# Design review of a minibinder against a bacterial thermonuclease family protein

A loop phenylalanine stands out among the strands and helix that form this site on a bacterial thermonuclease family protein. Nothing here is measured in a laboratory: structures and effects alike are computed predictions.

Target sequence: MEVLYKNTRIKIRLAHIDCPEKRSAQPFNKEAKITLSNLCFGQMVTVEGEKYDRYQRLIAVIINHKKQNVNKEMIKAGMAWHFKKYSKDTDYAELELTARKNRIGLWKDANAVEPWLWRKPKR

Starting 78-residue binder: NPPKYLIYSFFDELDDDKINVMIAAGRKIVETVPDPADREAFRRELQAIIDFYNATGDLEETERRLYALFNKVLEILQ

Binder residues 5 to 9 form a strand that pairs with the target backbone at E2, L4, G42, Q43 and V45. The binder's first helix covers that phenylalanine, target F41, while its third helix faces target L4, N7, R9 and M44. Each variant is made from the current lead, initially the starting design, and compared with it.

Variant 1. Y5->F changes a binder strand residue that rests against target V3, Y5, I10 and V47. Affinity is expected to hold steady, and the change is not kept. Phenylalanine loses I10 but retains the other contacts and the backbone hydrogen bond to target V45, suggesting that the hydroxyl adds little.

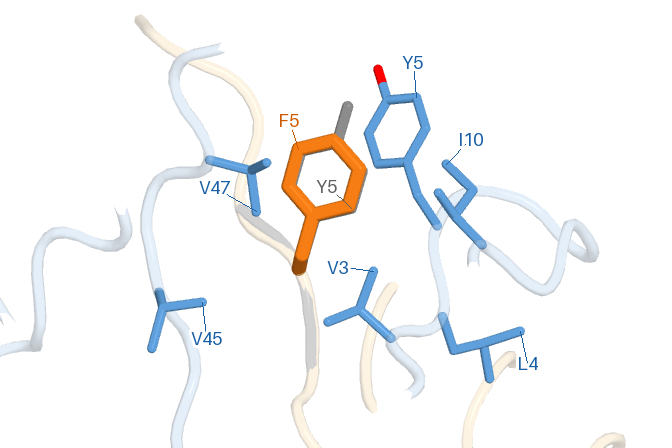
Y5->F near target V3, Y5, I10 and V47, with the old side chain gray, the new one orange and target residues blue. Only one of the repeated predictions is pictured each time, with dashes for its possible hydrogen bonds; the text goes by what most predictions agree on, which may be fewer bonds.

Variant 2. K18->R alters a first-helix lysine that forms a salt bridge with target E2 and lies near target R9. No real shift in affinity is expected, so lysine stays. Arginine has the same partner and the same like-charged neighbour, probably preserving the balance of attraction and repulsion.

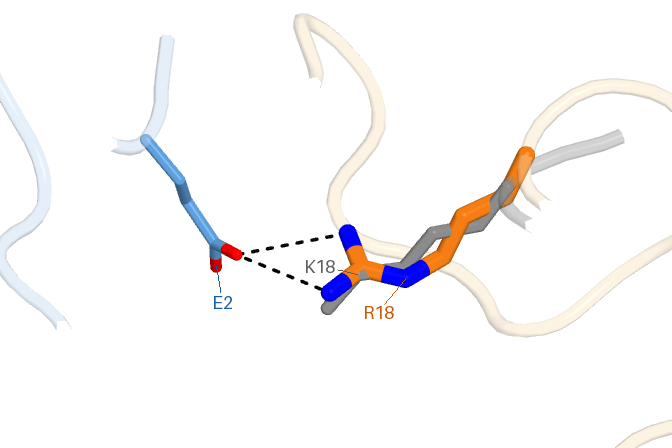
K18->R beside target E2.

Variant 3. L6->M replaces a strand leucine that touches target G42 and Q43 and pairs with the backbone of target L4. Expected affinity is about the same, and the current lead stands. Methionine keeps the pairing but loses the packing, and binder I7 loses its backbone bond to Q43. A new contact between binder L77 and target M44 may compensate.

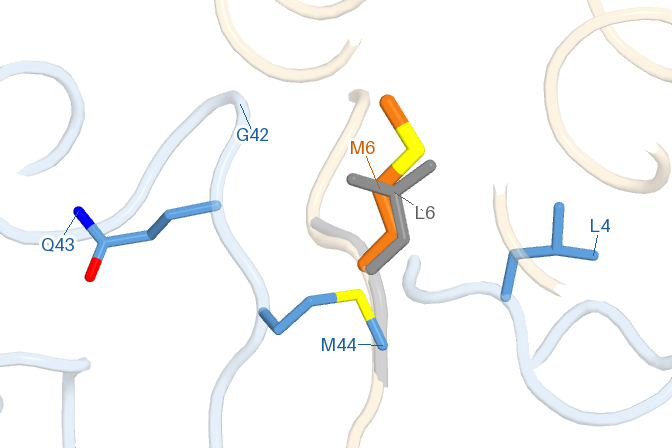
L6->M with target L4, G42, Q43 and M44.

Variant 4. N1->Q lengthens the binder's first residue, which has no lasting contact with the target. The change is expected to leave affinity unaltered and is set aside. Glutamine finds no partner either, and the loss of contacts from binder P2 to target T46 and binder Y5 to target I10 appears tolerable.

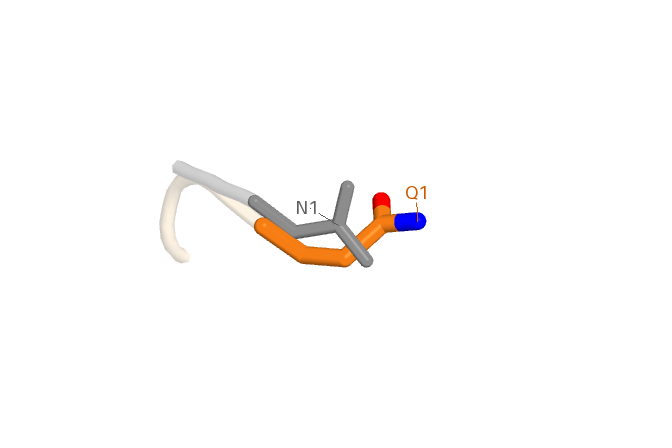
N1->Q, with no target residue close enough to be drawn.

Variant 5. Y67->L and N71->A come together in the third helix, where Y67 touches and hydrogen-bonds to target R9, and N71 does the same with target N7. The pair is expected to enhance affinity and enters the current lead. Those hydrogen bonds disappear: L67 only grazes target L4 and R9, while A71 still rests on N7. The binder's N-terminal contacts also rearrange around target M44, V45 and T46. Smaller side chains may let the helix settle more easily, but neither change can be credited alone.

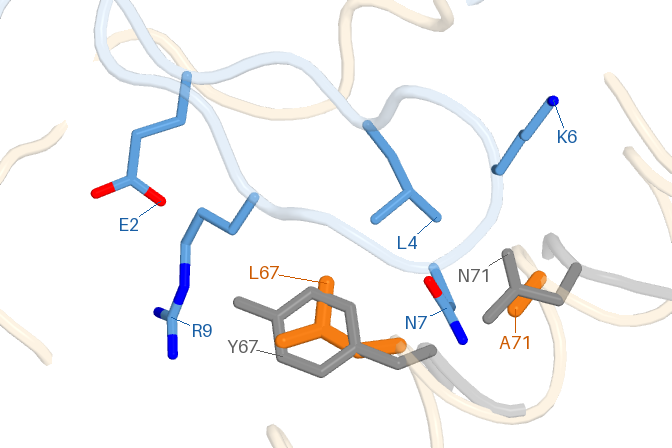
Y67->L and N71->A facing target L4, N7 and R9.

Variant 6. K28->L changes a first-helix lysine that lies against target F41 and G42 and hydrogen-bonds to the F41 backbone. This is expected to reduce affinity sharply, so lysine remains. The variant cannot be placed reliably on the target. Leucine, shorter and branched, may lack the reach and polar tip that suit this loop.

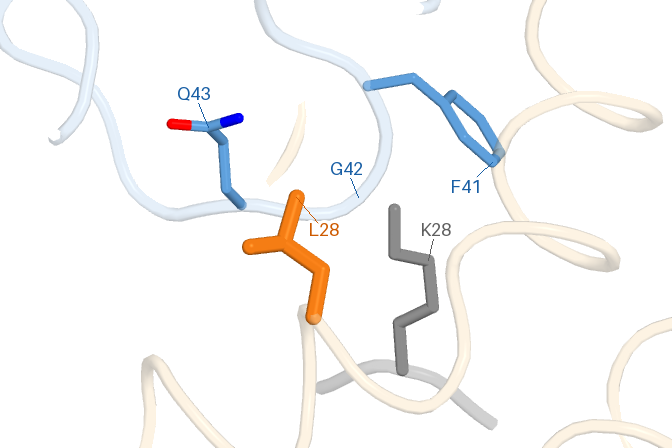
K28->L laid onto the earlier design's pose, near target F41, G42 and Q43.

Variant 7. L74->G removes a third-helix side chain that contacts target L4 and M44. Affinity is expected to stay level, and the change is dropped. Glycine scarcely reaches M44, and the binder's N-terminal contacts return to their starting pattern. Leucine's bulk seems dispensable, though glycine's low helix propensity could offset any benefit of removing it.

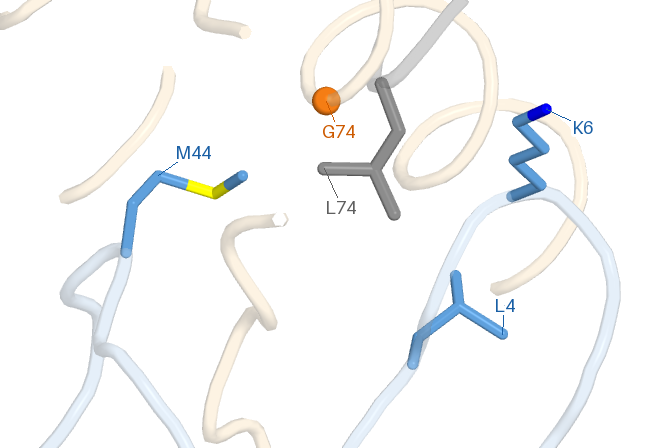
L74->G opposite target L4, K6 and M44.

Variant 8. F11->S replaces a binder loop residue that leans on target K22 and K33. Serine is expected to enhance affinity and is carried forward. It makes only a glancing contact with target E2, so new contacts do not explain the gain. A small polar group may suit these charged surroundings better than an aromatic ring.

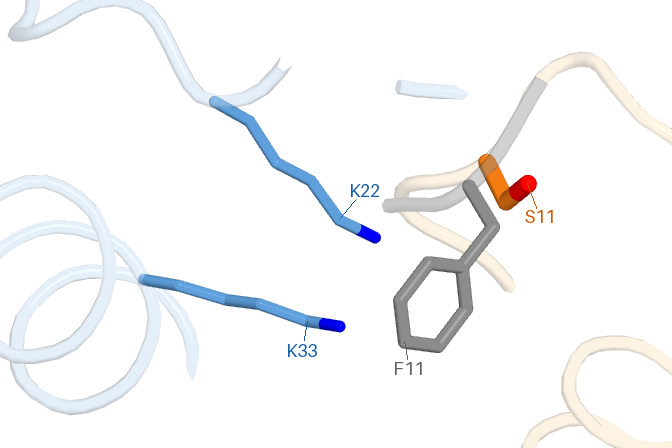
F11->S beside target K22 and K33.

Variant 9. K4->E reverses the charge just before the binder strand, where lysine brushes target L4, Y5, M44 and V45. With affinity expected to be much the same, the current lead is retained. Glutamate hydrogen-bonds to target Y5 and pairs with the V45 backbone, while binder E13 gains a salt bridge to target R23. Binder L67 loses contact with target L4, which may partly cancel these gains.

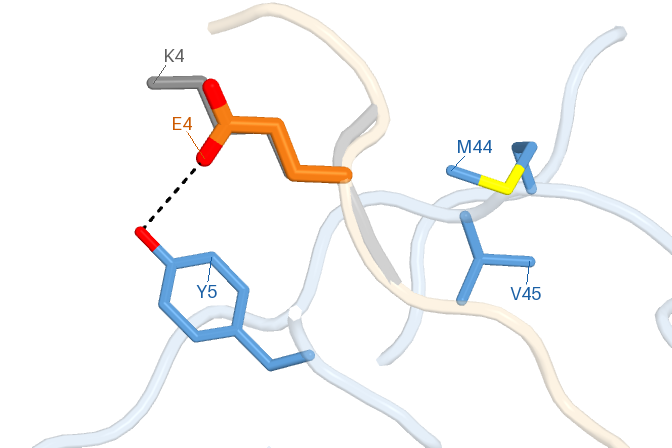
K4->E near target Y5, M44 and V45.

Variant 10. V21->F puts an aromatic ring on the first helix, where valine sits against target F41. The change is expected to reduce affinity greatly and is not kept. No dependable binding arrangement emerges, perhaps because a bulky, rigid ring cannot fit between the helix and the target loop.

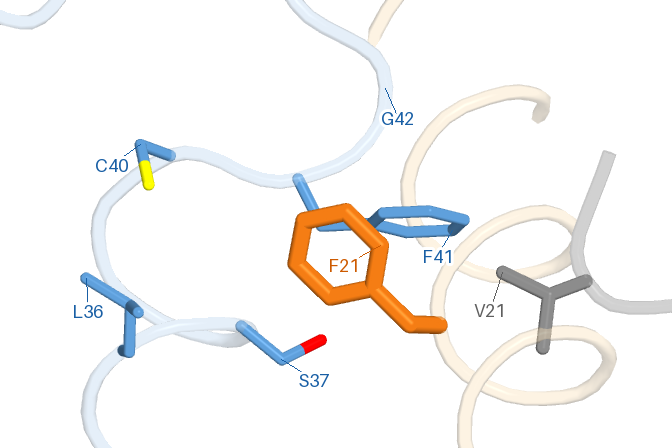
V21->F laid onto the earlier design's pose, with target L36, S37, C40 and F41.

Variant 11. K4->L revisits the binder loop lysine that lightly touches target L4, Y5, M44 and V45. Leucine is expected to reduce affinity, so K4 stays. The new side chain settles on M44, which does not account for the loss. Since lysine and glutamate fare alike, the position may prefer a polar residue regardless of charge.

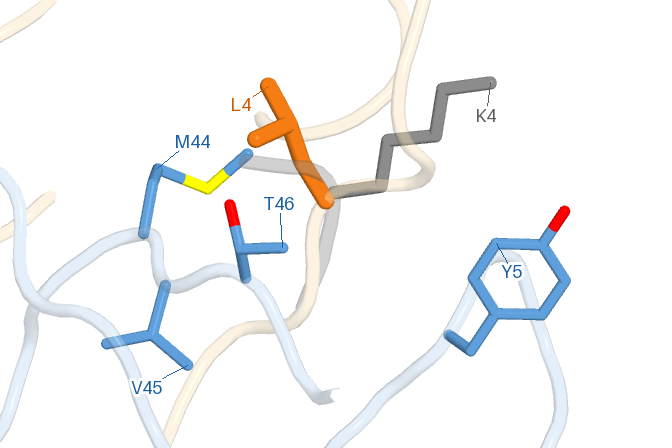
K4->L with target Y5, M44, V45 and T46.

Variant 12. F10->H changes the binder loop residue nestled among target M1, L36, S37, C40 and F41. Histidine is expected to reduce affinity by a wide margin, and phenylalanine is retained. The modelled complex is too uncertain to show new contacts. This largely nonpolar pocket probably accommodates a smaller, polar ring poorly.

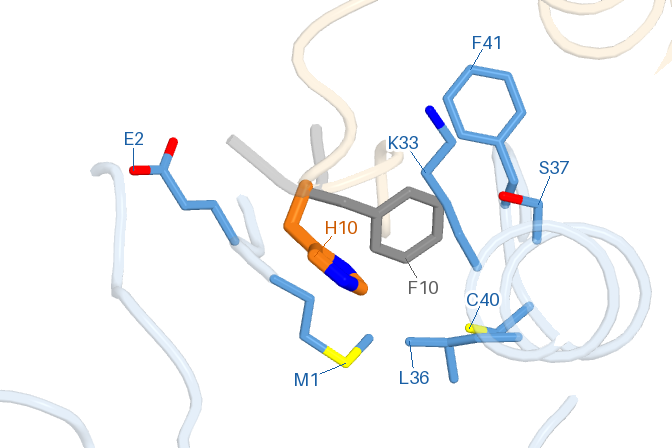
F10->H among target M1, L36, S37, C40 and F41.

Variant 13. E63->D shortens a third-helix glutamate that forms a salt bridge with target R9 and sits near the like charge of target E2. The change is expected to reduce affinity severely and is discarded. The prediction gives no trustworthy placement for the binder. With charge conserved, the likely issue is reach to R9, although aspartate also favors helices less.

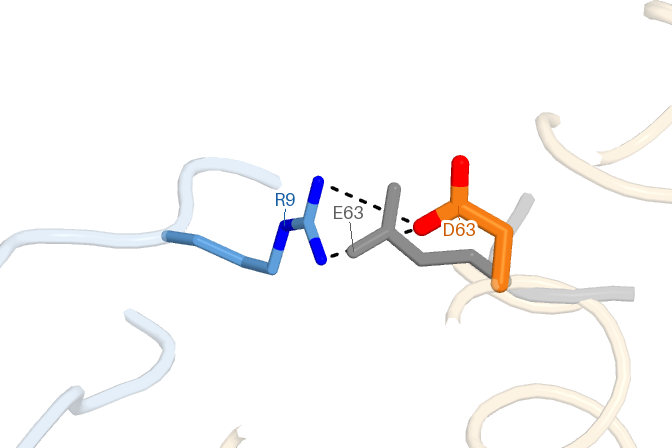
E63->D opposite target R9.

Variant 14. I7->V trims a strand residue that contacts target M1, V3, C40 and V45 and makes backbone bonds to target G42 and Q43. Valine is expected to enhance affinity and joins the current lead. It keeps all of these interactions and adds target F41. It may fit more snugly while preserving the beta branching that suits a strand.

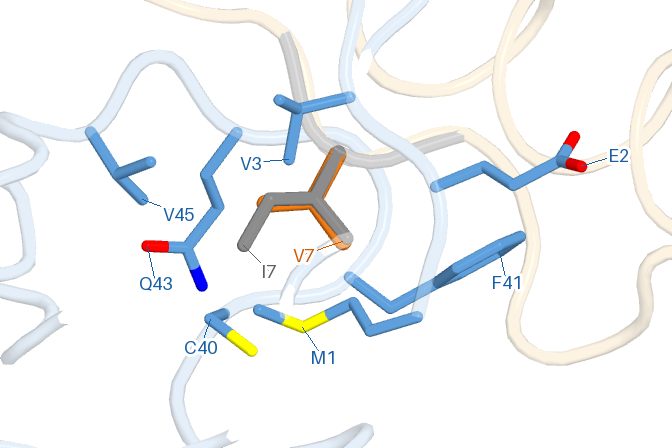
I7->V among target M1, V3, C40, F41 and V45.

Variant 15. V21->E places a charge at the first-helix position that touches target F41. This variant is expected to enhance affinity and becomes the current lead. Glutamate still lies against F41 and adds a salt bridge to target K33. Unlike phenylalanine, its slender, flexible chain can apparently pass the ring and reach a complementary charge.

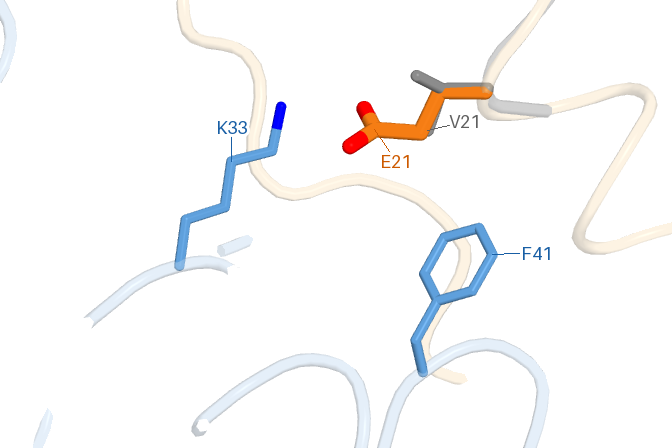
V21->E with target K33 and F41.

Variant 16. L74->A shrinks the third-helix leucine resting on target L4 and M44. The change is expected to enhance affinity and is kept. Alanine holds only M44, but binder L6 gains contact with target M44, binder Y8 with target R9, and binder I29 with target Q43. Alanine may allow closer seating than leucine while supporting the helix better than glycine.

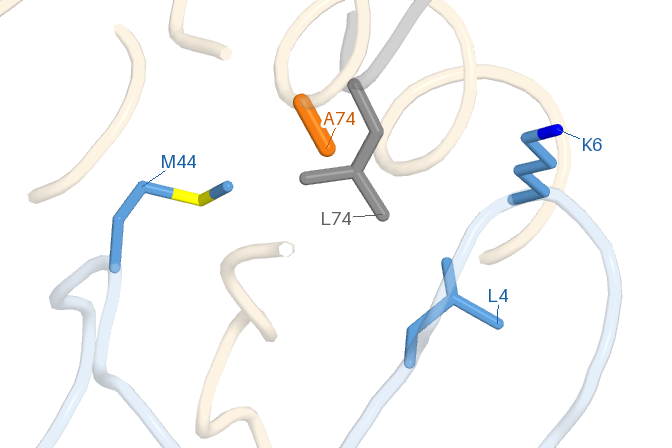
L74->A facing target L4, K6 and M44.

The best design overall is variant 16, which carries I7->V, F11->S, V21->E, Y67->L, N71->A and L74->A. Together these changes are expected to enhance affinity greatly over the start, and the interface is predicted with confidence.

Final sequence: NPPKYLVYSFSDELDDDKINEMIAAGRKIVETVPDPADREAFRRELQAIIDFYNATGDLEETERRLLALFAKVAEILQ

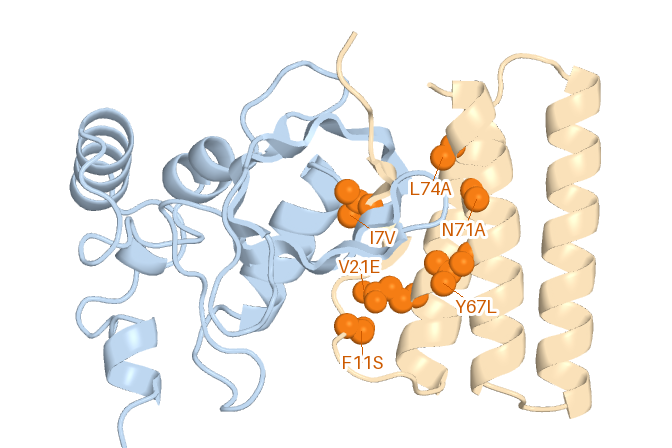
The whole final complex, with the target pale blue, the binder pale orange and side chains that differ from the start as orange spheres.

For this target, the predictions favor a binder strand at positions 5 to 9 paired with the target backbone, with either tyrosine or phenylalanine at 5 and a compact valine at 7. Binder F10 fills the adjoining nonpolar pocket. Around target F41, they favor lysine at binder 28, although its hydrogen bond is absent from the final model, and glutamate at binder 21, which reaches target K33. A second glutamate, at binder 63, pairs with target R9.

Elsewhere on the binder, the predictions prefer less bulk: serine at 11, alanine at 74, and leucine at 67 together with alanine at 71. The choices they disfavor most are histidine at 10, phenylalanine at 21, leucine at 28 and aspartate at 63, with a smaller penalty for leucine at 4.